How does a small helical protein grip a surface where acidic side chains lie beside aromatic rings? Carboxylates need polar partners to replace the water they lose, while rings favor close nonpolar packing. This site, on a LAGLIDADG homing endonuclease from Priestia, presents both to a 63-residue minibinder.

Target sequence: MELLNGVTGFYIDLKDKPPATSLKQFKIHSYEAARTYNGELLECNDTDVHSNFLFSVLRISNKEVYVLLNKHYPFVAFASSVHEERITFVNDKELSFFFSAFYTILGAESLNEKLMYTRKKGSVLINNDNQLNSAELAQIAYWKPITLGEVLYNYWD

Starting binder sequence: MEALIRRELGGRRYDPEFLERLRGALRRAAEEKGVDVDDPDNPDLIATVQRYKRRYAKRERRQ

This is the structural model for those sequences.
């Protein structure tokens, strides 16, 4: 998959600030997903730490799933656990069907794909398809993510 | 803020870019939470330092 400009939340100039996805709409869709599958919406918020994503927690059939929405692109992923050290991505067929009406669904396999890059002074050259700006490349050079998922859903403040 | 950083990082050496990033994060956290960035006992600021320590350790393991 292609890493689009501003997907990490970083930009060079203020005029290049990536747009924001709507927490209000995401909360509505998360509530509707829970109702559709006879579950509950346990939480839907921005994180307490600086991150580039919103999340909701759904309980359906006694199983909890995190729904992650990138703040700058309509990219939704599912996870069984979300920690600053690691997000454990999963696939969910029912939630994918529901959320695909509003968002682009990113699969666990794509998110766990290795980030391939060559280091250069203070930055990186990304071998994966990408449109990342120089501010985003500097963050990658510094924090050294190893998967596409760590770039698309990050805590780089 | 420097007292907080020195206390929480201990005697370990960290690279200058890490320290600069940590200082920026502390200023942003203080502004967002409406707290004094120079309060060394503020729990939000302590949590920020500990979060950055964990990120740094993870980053170092990947070298």
């Amino acid at each position: 998959m292609e890493l689009l400009n501003g997907v990490t939340g970083f930009y060079i100039d203020l005029k290049d600030k990536p747009p924001a996805t709507s927490l209000k709409q995401f909360k509505i869709h998360s509530y509707e997903a829970a109702r559709t599958y006879n579950g509950e919406l346990l939480e839907c918020n921005d994180t307490d730490v600086h991150s580039n994503f919103l999340f909701s927690v759904l309980r359906i059939s006694n199983k909890e799933v995190y729904v992650l929405l990138n703040k700058h692109y309509p990219f939704v992923a599912f996870a069984s656990s979300v920690h600053e050290e690691r997000i454990t991505f999963v696939n969910d067929k029912e939630l994918s069907f529901f959320f695909s009406a509003f968002y682009t669904i990113l699969g666990a396999e794509s998110l766990n794909e290795k980030l391939m890059y060559t280091r250069k002074k203070g930055s990186v050259l990304i071998n994966n398809d990408n449109q990342l700006n120089s501010a985003e490349l500097a963050q990658i050079a510094y924090w050294k993510p190893i998967t596409l998922g760590e770039v698309l859903y990050n805590y780089w403040d | 803020m420097e007292a907080l950083i020195r206390r929480e990082l201990g005697g370990r050496r960290y690279d200058p870019e890490f320290l600069e990033r940590l200082r920026g994060a502390l200023r942003r956290a203080a502004e967002e939470k409406g707290v004094d960035v120079d309060d060394p006992d503020n729990p939000d600021l302590i949590a920020t330092v500990q979060r950055y320590k964990r990120r740094y350790a993870k980053r170092e393991r990947r070298q």

All structures and binding changes here come from computation, not measurement. Mutations are always in the binder, and each candidate is compared with the working design, the best one so far.

## Candidate 1

Will Arg51Lys/Tyr56Lys/Arg62Phe let the binder engage the target more strongly? Arg51 forms salt bridges with target Glu84 and Asp157, and Tyr56 grazes target Tyr142 and Trp143. Arg62 pairs with the target's Glu150, packs against its Ile146 and hydrogen-bonds to its Lys144 backbone.

Prediction: No, far less strongly. No reliable bound arrangement emerges, so the loss cannot be traced to one mutation. The starting binder remains the working design.

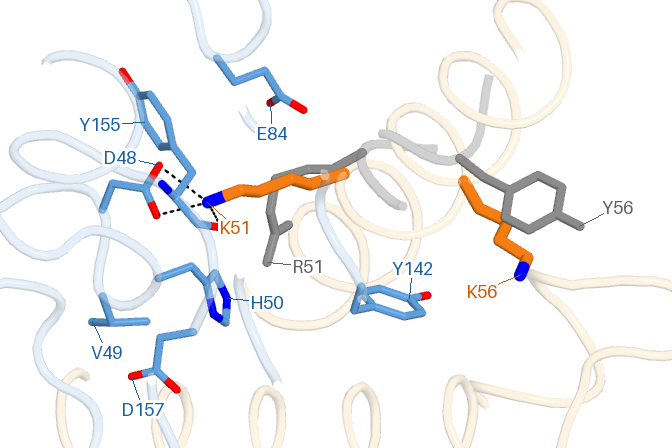
Arg51Lys and Tyr56Lys near target Glu84, Tyr142 and Asp157, with old side chains gray, new ones orange and target residues blue. Throughout, dashed lines are the polar contacts of just the one model drawn; some don't hold up in repeat predictions, and the text doesn't count them.

## Candidate 2

Is Phe18Gln/Glu32Asp/Arg54Val expected to bind at least as well as the working design? Phe18 makes a backbone hydrogen bond with target Tyr142, Glu32 has no stable contact, and Arg54 pairs with target Glu84.

Prediction: No, it falls far short, and its placement is uncertain. Removing a ring and a positive charge may both matter, but their effects cannot be separated.

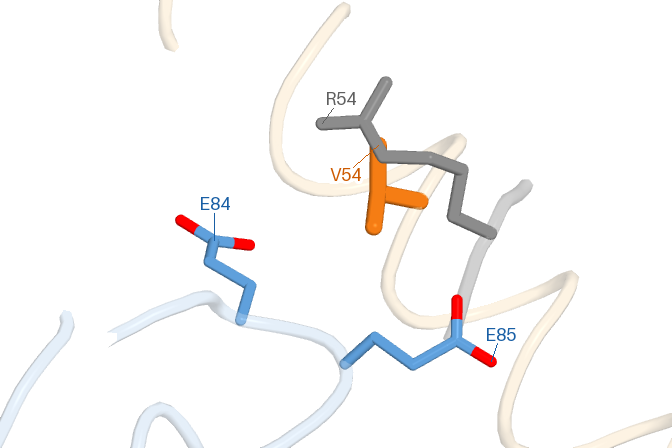
Arg54Val beside target Glu84 and Glu85.

## Candidate 3

Is Lys58His/Arg62Met likely to gain or lose affinity? Lys58 rests against target Glu85 and hydrogen-bonds to its backbone, while Arg62 reaches target Lys144, Ile146 and Glu150.

Prediction: Likely to lose a great deal. There is no dependable complex to inspect, though giving up two positive charges near target glutamates could contribute.

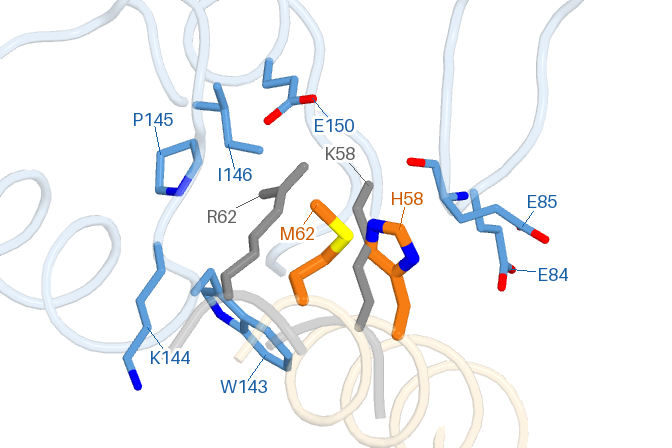
Lys58His and Arg62Met near target Glu85, Lys144, Ile146 and Glu150.

## Candidate 4

Is predicted binding preserved, improved or reduced by Ala29Ser/Arg62Asn? Ala29, in the second helix, has no lasting contact. Arg62, ending the third, bridges to target Glu150 and touches target Lys144 and Ile146.

Prediction: Improved, and this becomes the working design. Asn62 keeps the hydrogen bond to the target's Lys144 backbone and the packing against its Ile146, while binder Lys58 takes over the salt bridge to target Glu150. Position 62 therefore seems not to need a charge. Ser29 makes no stable contact, but neither mutation can be credited alone.

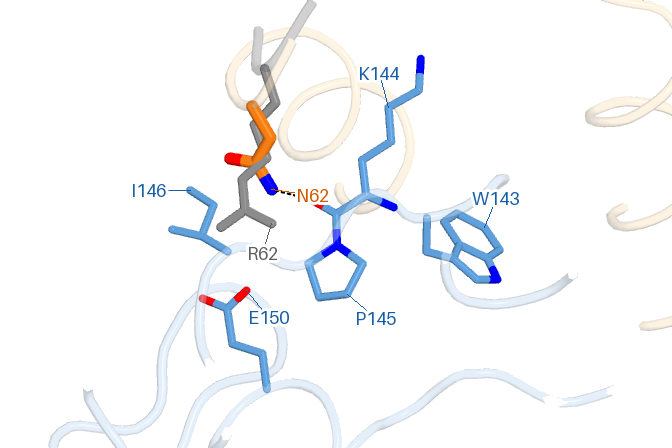
Arg62Asn beside target Lys144, Ile146 and Glu150.

## Candidate 5

Will Tyr52Lys strengthen the modelled interaction? Tyr52, in the third helix, lies against target Trp143 and Asp157 and hydrogen-bonds to the aspartate.

Prediction: No, it weakens it, and Tyr52 stays. Lys52 forms a salt bridge with target Asp157, but binder Arg55 loses its bridges to target Asp157 and Glu84. The two neighboring positive charges may compete in this setting.

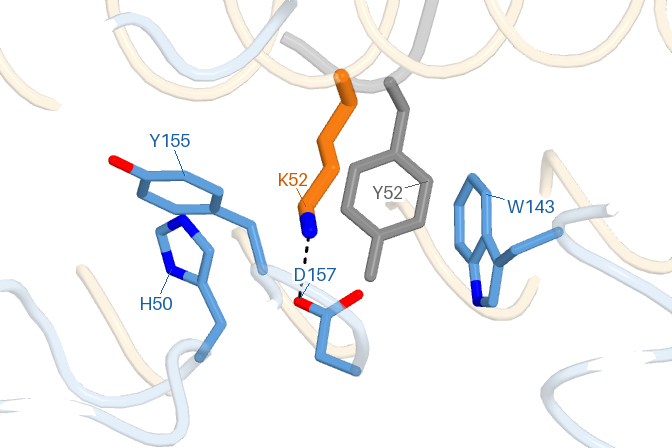
Tyr52Lys near target Trp143, Tyr155 and Asp157.

## Candidate 6

Should Phe18Tyr/Tyr56Phe at least match the working design? Phe18 has its backbone hydrogen bond with target Tyr142, and Tyr56 brushes target Tyr142 and Trp143.

Prediction: No, it falls short and is set aside. Both new rings only skim target Tyr142, and the hydrogen bond disappears. Moving a hydroxyl between these positions may disturb the local fit.

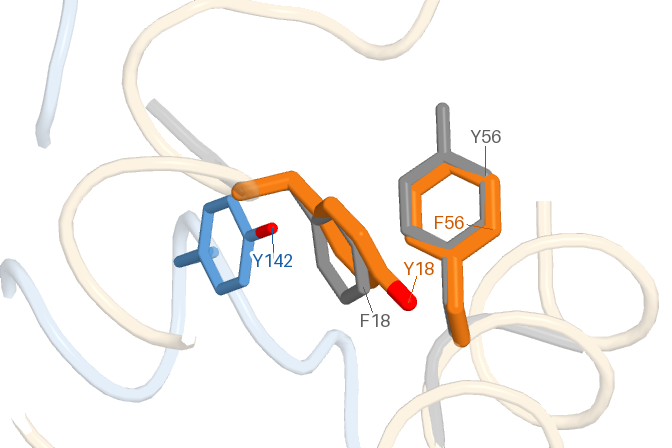
Phe18Tyr and Tyr56Phe around target Tyr142.

## Candidate 7

Is Phe18Val/Gln63His likely to raise or lower affinity? Phe18 meets target Tyr142, and the terminal Gln63 leans on target Lys144.

Prediction: Likely to lower it sharply, with no trustworthy docking. Every candidate replacing Phe18 has fared worse, which hints that its ring matters, although each also carries other mutations.

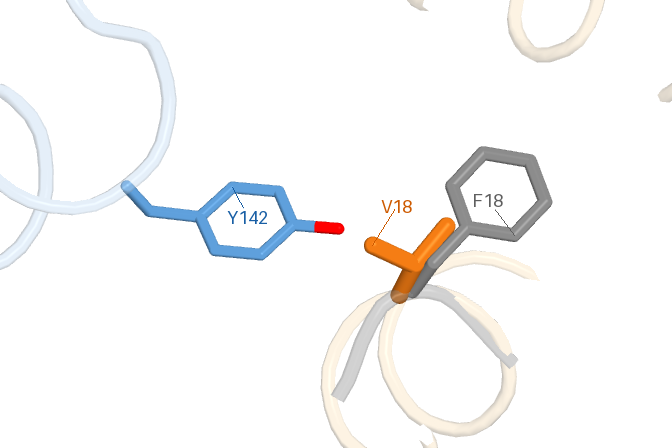
Phe18Val near target Tyr142, with the variant laid onto the earlier design's pose.

## Candidate 8

Does Arg55Met preserve, improve or reduce computed binding? Arg55, in the third helix, pairs with target Glu84 and Asp157, packs against target Trp143 and Tyr155, and hydrogen-bonds to the latter's backbone.

Prediction: It improves it, and Met55 enters the working design. Methionine packs against target Glu84, Trp143 and Tyr155. Elsewhere, binder Asp15 and Arg51 gain hydrogen bonds to target Tyr142 and His50, respectively. A flexible, nonpolar side chain probably suits this aromatic patch because it covers the rings without burying a charge.

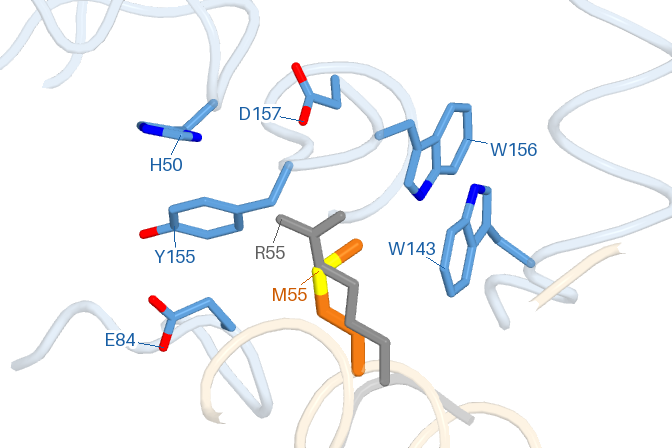
Arg55Met among target Glu84, Trp143, Tyr155 and Asp157.

## Candidate 9

Will Glu32His let the binder hold the target more strongly? Glu32, in the second helix, now rests on target Val49.

Prediction: No, about as strongly, so the working design stands. His32 makes the same contact, suggesting that either side chain can supply it. Binder Tyr52 loses its hydrogen bond to target Asp157.

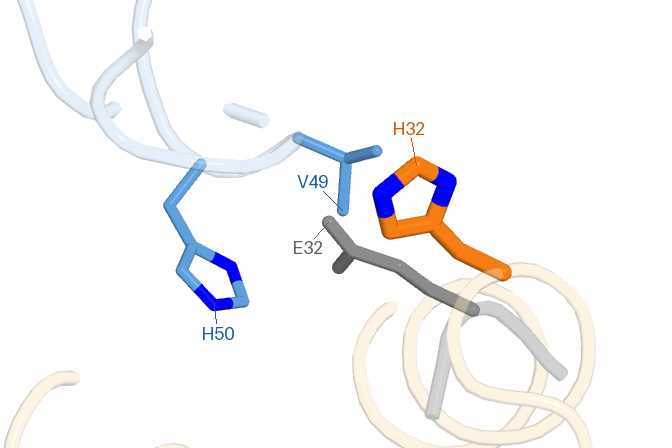
Glu32His beside target Val49 and His50.

## Candidate 10

Is Glu32His/Ala47Glu/Tyr52Lys expected to equal the working design? Glu32 touches target Val49, and Ala47 has no regular partner. Tyr52 packs against target Trp143 and hydrogen-bonds to target Asp157.

Prediction: Yes, and it surpasses it, so all three mutations are kept. His32 adds a hydrogen bond to the target's Thr47 backbone, Lys52 bonds to the backbone at target Tyr155 and Asp157, and Glu47 makes no steady contact. Binder Ser29 now bonds to target His50, and binder Phe18 packs against target Trp143.

Neither His32 nor Lys52 helped alone, so context appears to matter. Lysine may fit better with Arg55 gone, but no candidate isolates that effect.

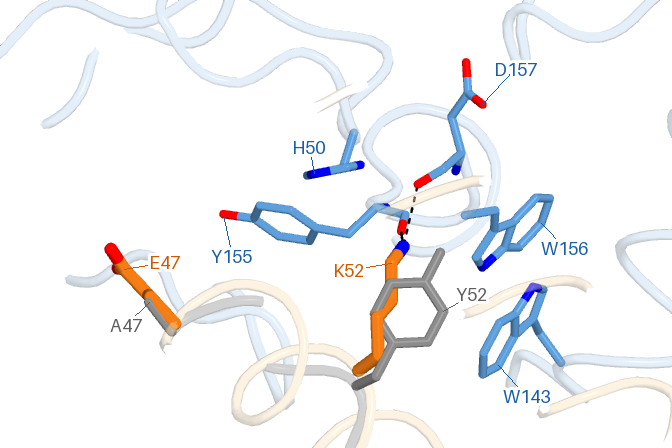
Tyr52Lys and Ala47Glu with target His50, Trp143, Tyr155 and Asp157.

## Candidate 11

Is Ser29Asn likely to gain or lose affinity? Ser29 hydrogen-bonds to target His50.

Prediction: Likely neither; affinity probably holds, and Ser29 stays. Asn29 keeps the bond and adds packing against target Val49, but binder His32 loses its bond to target Thr47. The gains and losses may cancel.

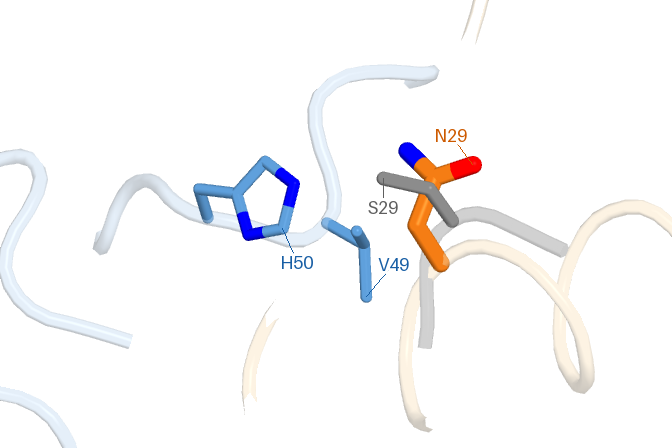
Ser29Asn next to target Val49 and His50.

## Candidate 12

Is modelled binding preserved, improved or reduced after Arg51Val/Arg54Gln/Tyr56His? Arg51 pairs with target Asp48 and Glu84 and packs against target Tyr155. Arg54 pairs with target Glu84 and lies along target Glu85, while Tyr56 grazes target Tyr142 and Trp143.

Prediction: Greatly reduced, so none is kept. Val51 packs against target His50 and Glu84, Gln54 scarcely reaches target Glu85, and His56 remains marginal. Leaving the acidic loops without these salt bridges is a plausible cause, though the mutations act together.

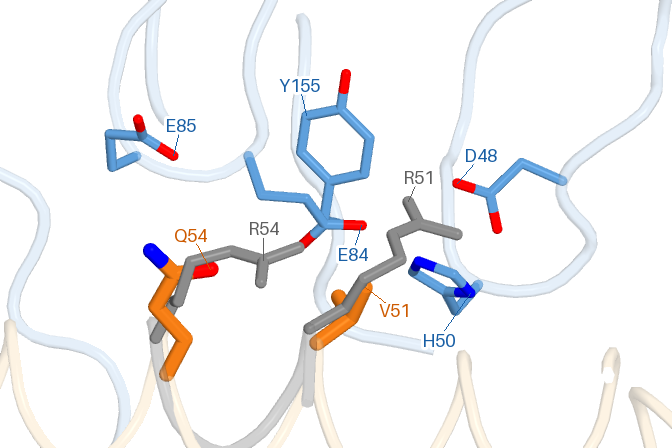
Arg51Val and Arg54Gln near target Asp48, His50, Glu84 and Glu85.

## Candidate 13

Will His32Glu/Met55Arg tighten predicted binding? His32 bonds to the target's Thr47 backbone and touches its Val49. Met55 nestles against target Glu84, Trp143, Tyr155 and Trp156.

Prediction: No, it loosens it greatly. Glu32 just brushes target Asp48, a like charge. Arg55 bonds to the target's Tyr155 backbone but misses its Trp156, and the Phe18 and Ser29 contacts gained in candidate 10 disappear. Both sites seem to fit less well, and the working design stands.

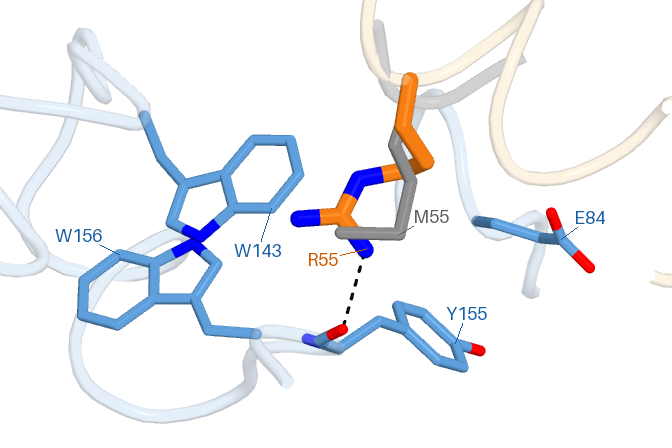
Met55Arg beside target Glu84, Trp143, Tyr155 and Trp156.

## Candidate 14

Is His32Glu/Met55Arg/Asn62Arg expected to keep pace with the working design? His32 meets target Thr47 and Val49, Met55 covers the aromatic patch, and Asn62 now only packs against target Ile146.

Prediction: No, it falls far behind. Arg62 regains its bonds to target Lys144 and Glu150, but Glu32 only touches target Val49, and Arg55 packs against just Trp143 and Tyr155 of the target. The restored salt bridge apparently cannot offset those losses.

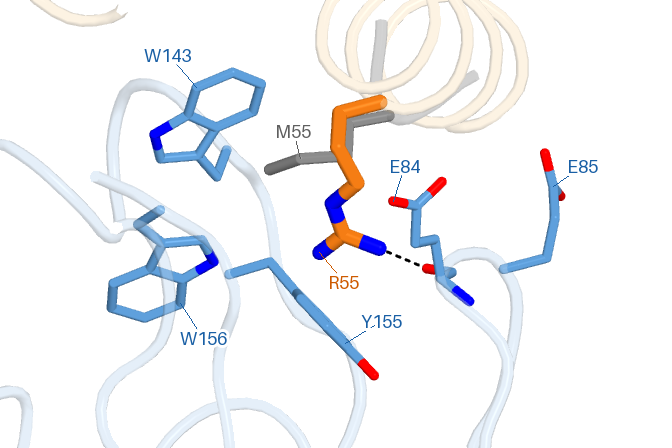
Met55Arg with target Glu84, Glu85, Trp143 and Tyr155.

## Candidate 15

Is Met55Arg alone likely to gain or lose affinity? Met55 contacts target Glu84, Trp143, Tyr155 and Trp156.

Prediction: Likely to lose it, so Met55 stays. Arg55 adds a hydrogen bond to the target's Glu84 backbone but loses its Trp156, and binder Phe18 leaves target Trp143. This supports a preference for nonpolar packing here. The steeper drop in candidate 13 suggests that His32 also contributes in this design.

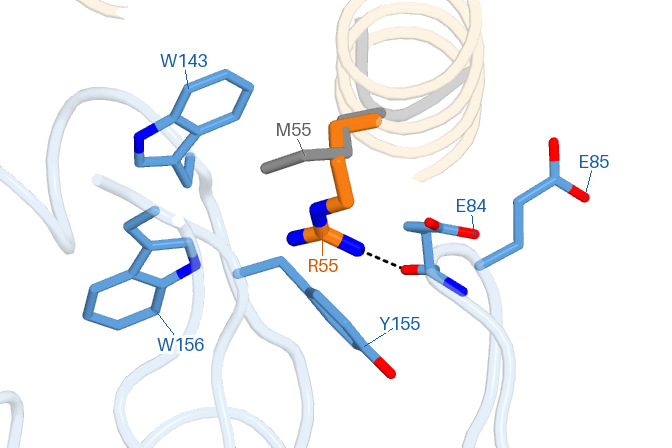
Met55Arg among target Glu84, Trp143, Tyr155 and Trp156.

## Candidate 16

Does Arg59Tyr preserve, improve or reduce expected binding? Arg59, late in the third helix, packs against target Tyr142 and Trp143 and hydrogen-bonds to the Tyr142 backbone. It also sits near the like charge of target Lys144.

Prediction: It reduces it greatly, and Arg59 stays. Tyr59 touches both rings but lacks the hydrogen bond, while binder Phe18 and Met55 lose target Trp143 and Trp156, respectively. That bond probably matters more than the charge repulsion.

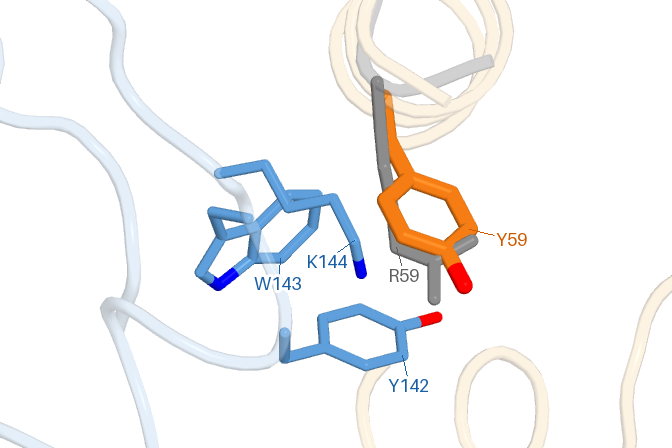
Arg59Tyr near target Tyr142, Trp143 and Lys144.

## Candidate 17

Will Asp15Arg/Arg59Leu let the binder engage more strongly? Asp15, in a loop, hydrogen-bonds to target Tyr142, while Arg59 bonds to that residue's backbone and packs against target Tyr142 and Trp143.

Prediction: No, far less strongly. Arg15 finds no stable partner, and Leu59 offers only packing against target Tyr142, Trp143 and Lys144. Binder Phe18 also loses its bond to target Tyr142. Stripping that tyrosine of polar partners is a likely cause, with the blame undivided between the mutations.

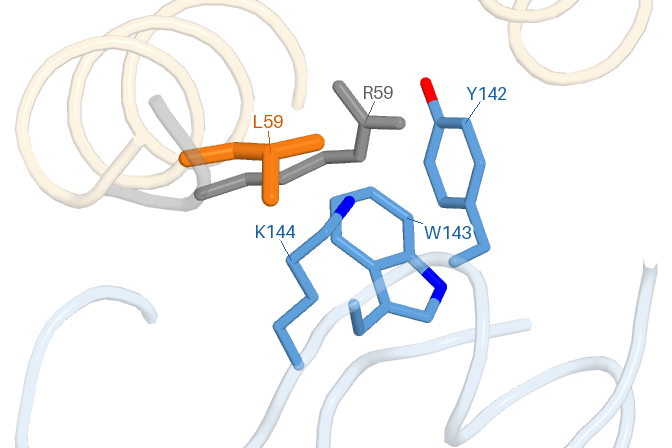
Arg59Leu beside target Tyr142, Trp143 and Lys144.

## What does this target want?

The best design overall is candidate 10, carrying Ala29Ser/Glu32His/Ala47Glu/Tyr52Lys/Arg55Met/Arg62Asn. It has a confidently modelled interface and is predicted to bind far better than the start.

Final binder sequence: MEALIRRELGGRRYDPEFLERLRGALRRSAEHKGVDVDDPDNPDLIETVQRKKRMYAKRERNQ

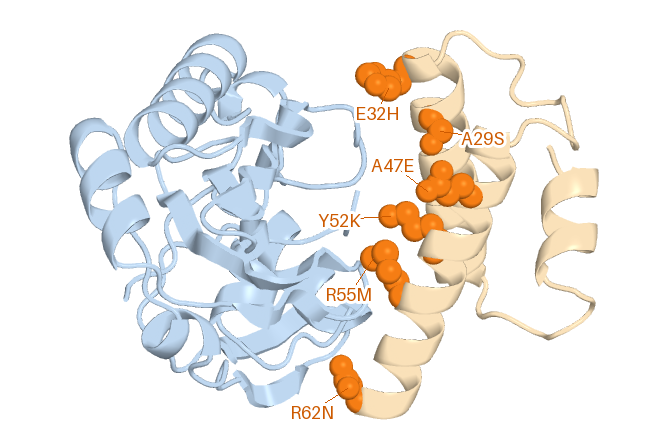
The final complex, with the target pale blue, the binder pale orange and side chains that differ from the start as orange spheres.

The predictions favor nonpolar packing surrounded by polar anchors. Binder Met55 covers target Trp143, Tyr155 and Trp156, while binder Arg59, Asp15 and Phe18 hold target Tyr142. Positive side chains at binder positions 51, 54 and 58 meet target Asp48, Glu84, Glu85 and Glu150, although the evidence for them comes from combined mutations.

Binder Lys52 suits the backbone around target Tyr155 and Asp157, but helps only in combination. Serine or asparagine at binder position 29 serves target His50, and binder His32 reaches the adjoining loop. A neutral asparagine suffices at binder position 62.

The predictions argue against arginine at binder position 55, against trading Arg59's hydrogen bond for packing alone, and, more tentatively, against replacing Phe18 or removing the charges that face the acidic loops.